How can an antibody grip a surface where acidic side chains, which are costly to remove from water, lie among aromatic rings and exposed backbone? That is the problem posed by this largely helical site on the antitoxin SocA-like Panacea domain-containing protein from Eubacteriales.

The target sequence, possibly one domain of the protein, is: MEKDFEKSLNPHLQKAIDDYVQGEKDSVSYLDCLWGEVYGSINSDLWSGCLTAEQADYLRKKYLYAQEQEPKMDMKL

The starting antibody Fv is: VH: EVQLVESGGGLVQPKGSLKLSCAASGFTFSSYWMNWVRQAPGKGLEWVARILRKRNSYVTYYADSVKDRFTISRDDSQSMLYLQMNNLKTEDTAMYYCVRFGFLYWGQGTSVTVSS VL: DIQMTQSPASLSASVGETVTITCRASGNIKVSVAWFQQKQGKSPQLLVYNTNILMDGVPSRFSGSGSGTQYSLKINSLQPEDFGSYYCQHIEGEPRTFGGGTKLEIK

Predicted structure:
């Protein structure tokens, strides 16, 4: 599920996320580098004011910090 | 909070075997690639092994120094990472760290001494 | 496999000085470098990722740079808490090799 602000991310951040997500699926040997690019791009856009602190935290939790499996999430979804 | 707690280290004779464990908590363990890194006393860091997650068919990688002697494995249902070490050598003497993908989170390490 | 040659092996400096630690990759390939600090008796801590991305909570006096086969960690205005060992790591592929380390001692 994508939040509305994710539909208009800066192109460099969107590419970093897409490359990381696809690279993990493909078992690429350089995934650590792709993770770093997402991390750095989120921080850069936060510092430049393109993201709010809440938006940056959301992206980090979604893509970088393997979100806690939501303990109360219904498995029938 | 993310925690990685290693155990199973100890004193073992050359050509012996030992199995290290790492208990993970505070994150979704099954979603992460995992590593072992070691450090010989007074020496630098040496990456030892990596295991991918289920969607990557649990593929494993090893440093040449341990290939065919060490086996990395995981139990996602118990959030455990393992390192089976066979045919141990004195040069395997080190602190062994459990390390999550991204290398941001490290355990405290478990000490292995290989000595006759 | 890519080897990481780190220098110097040891370094003594005074509080307030600026120091630079270097790593050279053995191959002329796309090499991304991470830097770690290890204080005596502690696990290593990640400082810098992908050559120049400073991790959250790391003081701005740390900076990374480099390209090609040459990479550096710079520490401006050294503080007493900066002593310890520093390691570079190649993170682009397997094996994930570390440099030999630099022991930084404060005079």

Every structure and outcome here is computed, not measured, and real binding may differ. H: and L: mark the antibody's heavy and light chains, target residues have no prefix, and numbering is sequential along each chain. Each design is compared with the parent sequence, the best one so far.

What happens with L:I91Y, in CDR-L3? Predicted binding is sharply reduced. L:Ile91 rests against Asp32 and Cys33, whereas with tyrosine the antibody cannot be placed reliably on the target. The ring is probably too large for the space, and isoleucine stays.

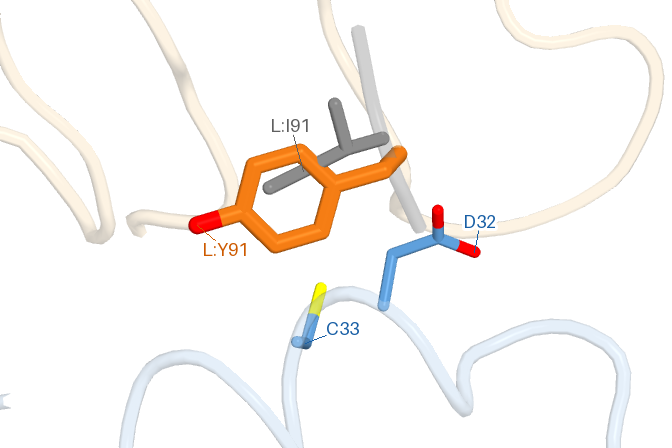
L:I91Y is laid onto the earlier design's pose, with the old side chain gray, the new one orange, and target Asp32 and Cys33 blue. In every panel, a dashed line is a polar contact in that particular model; the discussion ignores those that don't recur across predictions.

What about L:E92W, next door? It is predicted to improve binding and enters the parent sequence. Glutamate lies against Cys33 alone, while tryptophan covers Tyr30 too, and elsewhere H:Leu104 gains contact with Trp35. A broad ring plausibly suits this patch better than a negative charge near Asp32.

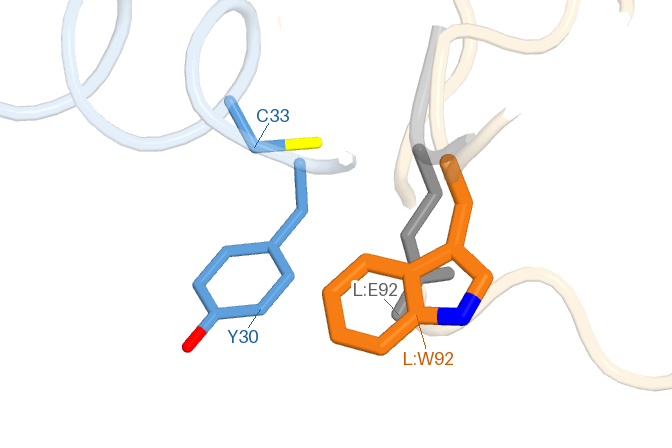
L:E92W is shown with target Tyr30 and Cys33.

How does H:L52I, in CDR-H2, fare? It scores far below the parent sequence and is dropped. Leucine sits against Ser27, which isoleucine only grazes. Contacts also vanish between H:Trp33 and Glu24, H:Phe101 and Tyr20, and H:Leu104 and Trp35. Moving the side chain's branch nearer the backbone seems to unsettle the wider interface, even with no change in size.

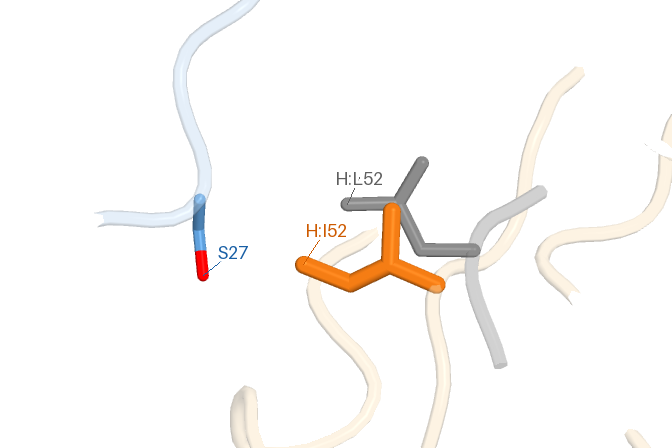
H:L52I is shown with target Ser27.

What does L:S32L do in CDR-L1? It is predicted to impair binding severely, so serine remains. The small L:Ser32 fits against Cys33, but the leucine design yields no trustworthy arrangement of the complex. Crowding is a reasonable inference.

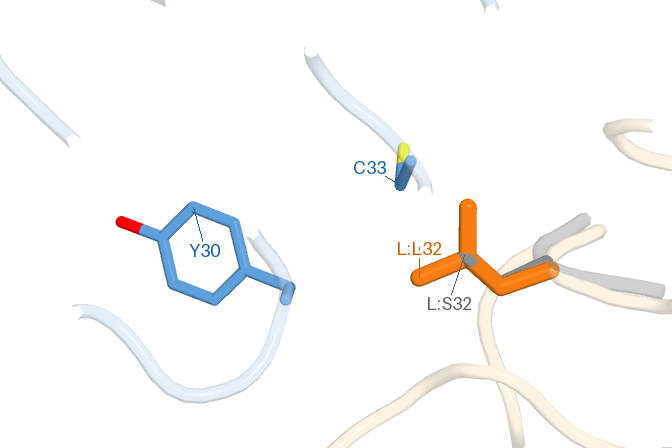
L:S32L is shown with target Tyr30 and Cys33.

Back in CDR-L3, what follows from L:E94Y? Predicted binding is improved, and the mutation is kept. Glutamate has no consistent partner on the target, whereas tyrosine settles against Ser29. The gain may come from this added contact, from removing a negative charge near an acidic surface, or from both.

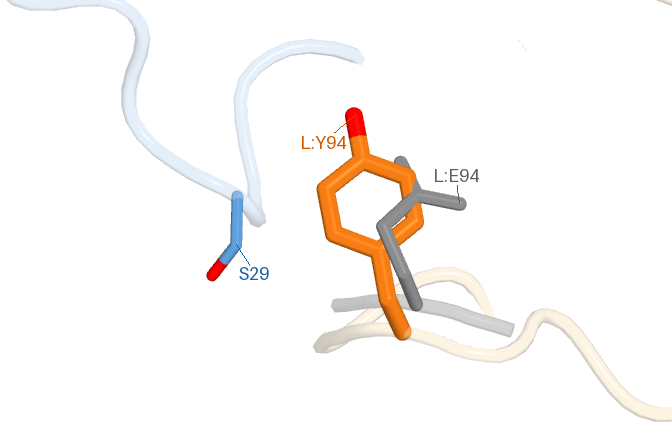
L:E94Y is shown with target Ser29.

Where does H:Y32L, in CDR-H1, leave the design? It scores above the parent sequence and replaces it. Tyrosine, beside Tyr65 and Ala66 at the start, by now lies against Gln67, and leucine meets Ala66 instead. H:Thr28 also gains hydrogen bonds to the Ala66 backbone, and H:Arg55 reaches Lys25. The smaller side chain may let CDR-H1 seat more closely against this target loop.

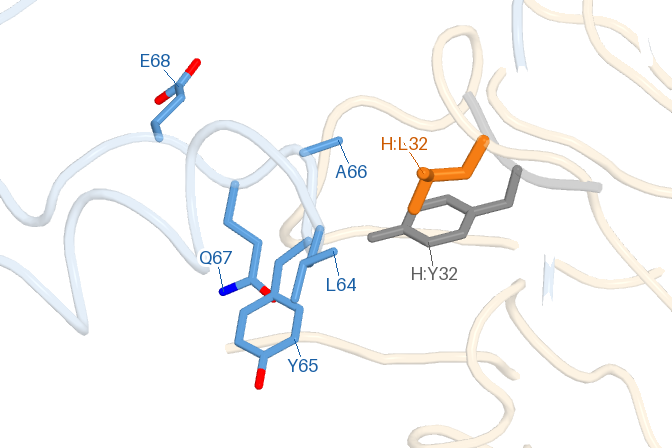
H:Y32L is shown with the target stretch from Leu64 to Glu68.

What is the effect of L:M55L, in CDR-L2? Predicted binding is essentially unchanged, and methionine stays. Methionine spans Trp35 and Tyr39, while leucine keeps only Tyr39. A nonpolar contact with Tyr39 may therefore be enough from this position.

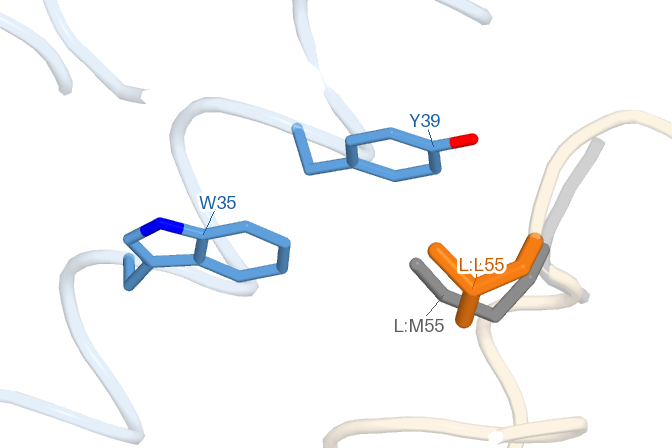
L:M55L is shown with target Trp35 and Tyr39.

What if H:G102A in CDR-H3 is combined with L:S32G in CDR-L1? The pair is predicted to boost binding, and both are carried forward. Alanine's methyl group turns a glancing contact with Trp35 into close packing. L:Ser32 only brushes Cys33 in the parent sequence, as does the glycine replacing it, while L:Trp92 gains a hydrogen bond from its backbone to that of Tyr30. Filling one gap and making room elsewhere could both help, but neither mutation is tested alone.

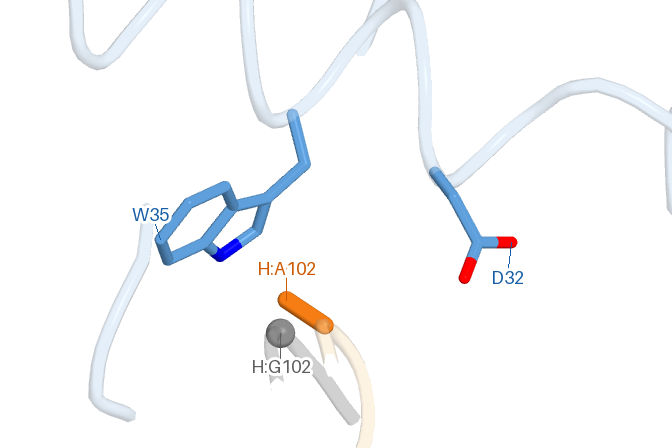
H:G102A is shown with target Asp32 and Trp35.

How do L:I91N and L:W92V behave together in CDR-L3? The design scores about level with the parent sequence and is not adopted. Asparagine keeps isoleucine's contact with Asp32 but loses Cys33. Valine gives up tryptophan's contacts with Tyr30 and Cys33, including the backbone hydrogen bond, and its own backbone bonds to Ser29. The new bond may offset the losses, though the two mutations' effects cannot be separated.

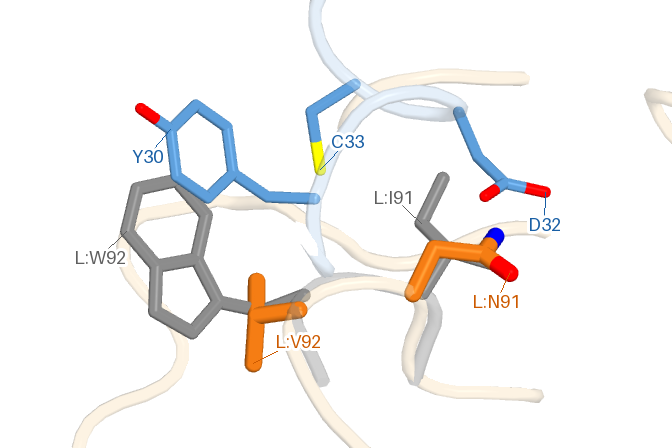
L:I91N and L:W92V are shown with target Tyr30, Asp32 and Cys33.

What comes of pairing H:F103M in CDR-H3 with L:Y49S in the framework? Predicted binding is about the same, and neither is kept. Both residues at H:103 merely skim Asp32. L:Tyr49 lies across Asp32, Trp35 and Gly36, which serine scarcely reaches. L:Asn50 also loses Gly36, and L:Trp92 loses Cys33 and its backbone bond to Tyr30. In exchange, L:Val31 meets Tyr30 and Cys33, and L:Ile53 meets Gly36, suggesting that the light chain compensates by redistributing its contacts.

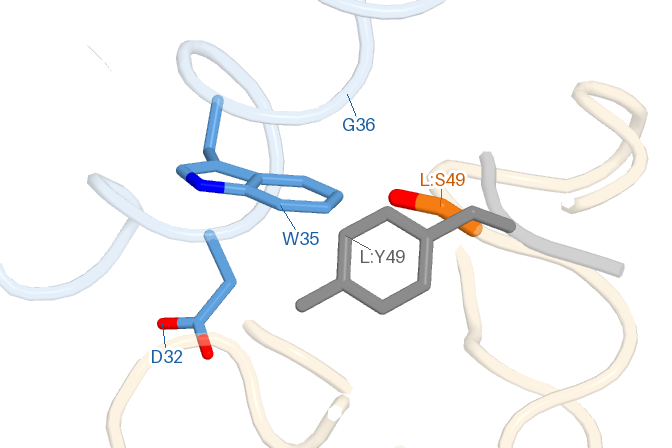
L:Y49S is shown with target Asp32, Trp35 and Gly36.

And H:S31Y, in CDR-H1? It leaves predicted binding practically unchanged, so serine stays. Serine is at the edge of contact with Glu24 and Ala66. Tyrosine presses against Ala66, but H:Thr28 stops doing so, which looks like an even trade.

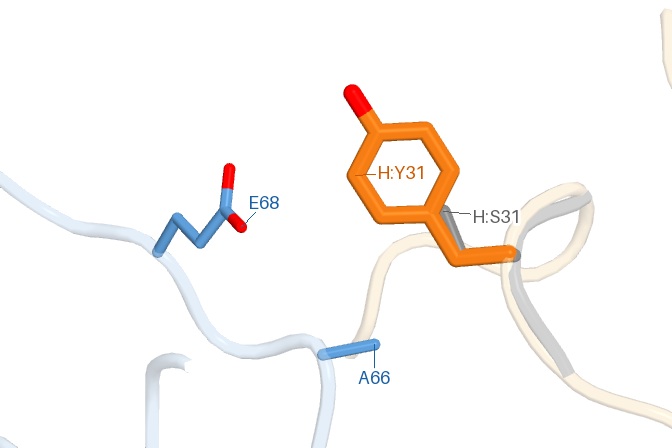
H:S31Y is shown with target Ala66 and Glu68.

How does the design respond to H:R50I, in CDR-H2? It scores roughly alongside the parent sequence, which is retained. Arginine forms a salt bridge with Asp32, whereas isoleucine makes no lasting target contact. L:Tyr49 gains a hydrogen bond to Asp32 while losing Gly36. That bond, together with the salt bridge from L:Arg96, may keep the carboxylate satisfied.

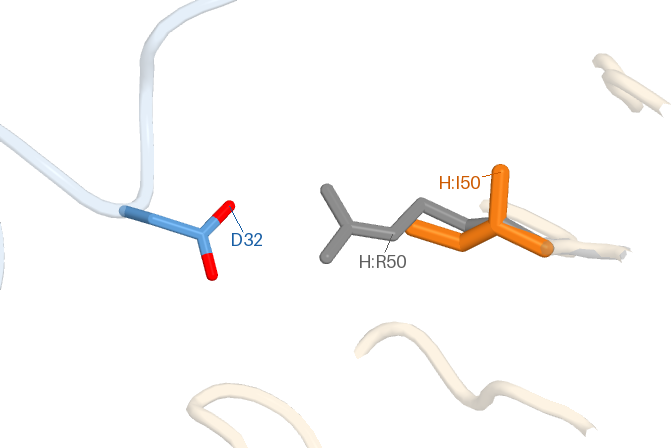
H:R50I is shown with target Asp32.

What does H:F27G do in CDR-H1? It is predicted to diminish binding and is set aside. Phenylalanine makes only faint contact with Tyr65, Ala66 and Gln67, and glycine makes none that persists. Although H:Ser31 now leans on Ala66, H:Thr28 loses both its packing and its backbone-to-backbone hydrogen bond there. The ring probably supports the loop's shape, which a flexible glycine would loosen.

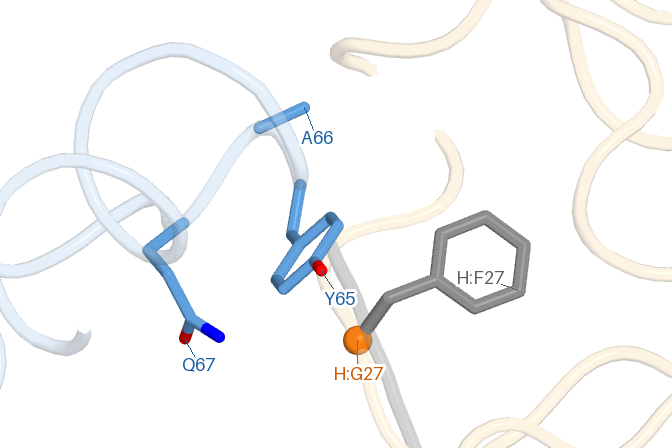
H:F27G is shown with target Tyr65, Ala66 and Gln67.

What about H:R100K, in CDR-H3? Predicted binding hardly changes, and arginine remains. Both long, positive side chains lie along Tyr65 and hydrogen-bond to its backbone, so lysine appears to do the same job. L:Asp56 loses its hydrogen bond to Asn43 at no evident cost.

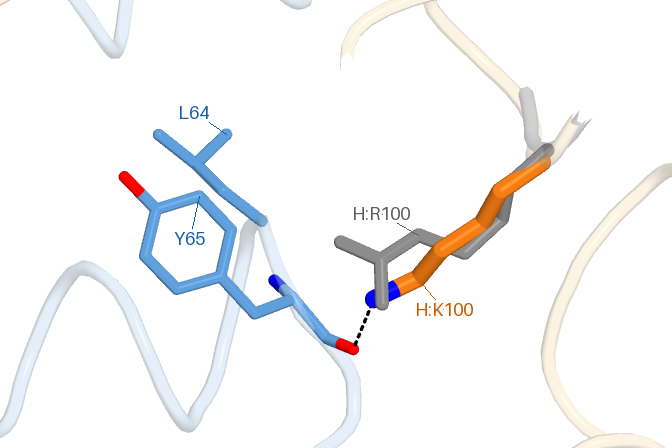
H:R100K is shown with target Leu64 and Tyr65.

How does L:R96N, in CDR-L3, compare? Predicted binding is greatly reduced, and the mutation is discarded. Arginine forms a salt bridge with Asp32 and a hydrogen bond to the Ser29 backbone. The shorter, neutral asparagine makes neither and only just reaches Asp32. Across the interface, H:Thr28 loses its hydrogen bonds and packing with Ala66, suggesting that L:Arg96 helps position the whole antibody.

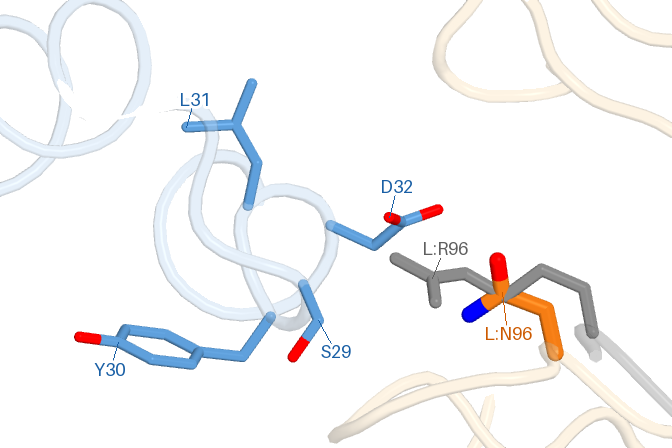
L:R96N is shown with target Ser29, Tyr30, Leu31 and Asp32.

The best design carries L:E92W, L:E94Y, H:Y32L, H:G102A and L:S32G. It scores far above the start, and its interface is predicted with confidence.

Its sequence is: VH: EVQLVESGGGLVQPKGSLKLSCAASGFTFSSLWMNWVRQAPGKGLEWVARILRKRNSYVTYYADSVKDRFTISRDDSQSMLYLQMNNLKTEDTAMYYCVRFAFLYWGQGTSVTVSS VL: DIQMTQSPASLSASVGETVTITCRASGNIKVGVAWFQQKQGKSPQLLVYNTNILMDGVPSRFSGSGSGTQYSLKINSLQPEDFGSYYCQHIWGYPRTFGGGTKLEIK

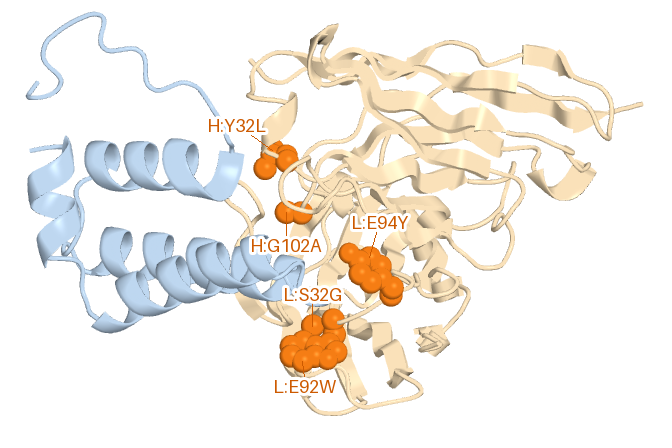
The whole final complex is shown with the target pale blue, the antibody pale orange, and side chains that differ from the start as orange spheres.

What, then, does this target want? The predictions favor a long, positive side chain at L:96, where arginine reaches both Asp32 and the Ser29 backbone, while the salt bridge from H:Arg50 appears replaceable. Around that anchor they prefer aromatic residues to glutamate at L:92 and L:94, although L:Val92 paired with L:Asn91 does about as well. They also favor leucine at H:32 against Ala66, and alanine at H:102 against Trp35 in combination with glycine at L:32.

The modelled interface also includes H:Arg53 and H:Arg55 pairing with Glu24, and the rings of H:Trp33 and H:Phe101 around Leu31, though no mutation tests these. There is latitude for leucine at L:55, lysine at H:100 and tyrosine at H:31.

The predictions argue against added bulk at L:91 or L:32 near Cys33, isoleucine in place of H:Leu52, glycine in place of H:Phe27, and a short, neutral residue at L:96. Overall, they favor positive charge placed precisely at Asp32, with nonpolar surface that fits closely around it without crowding.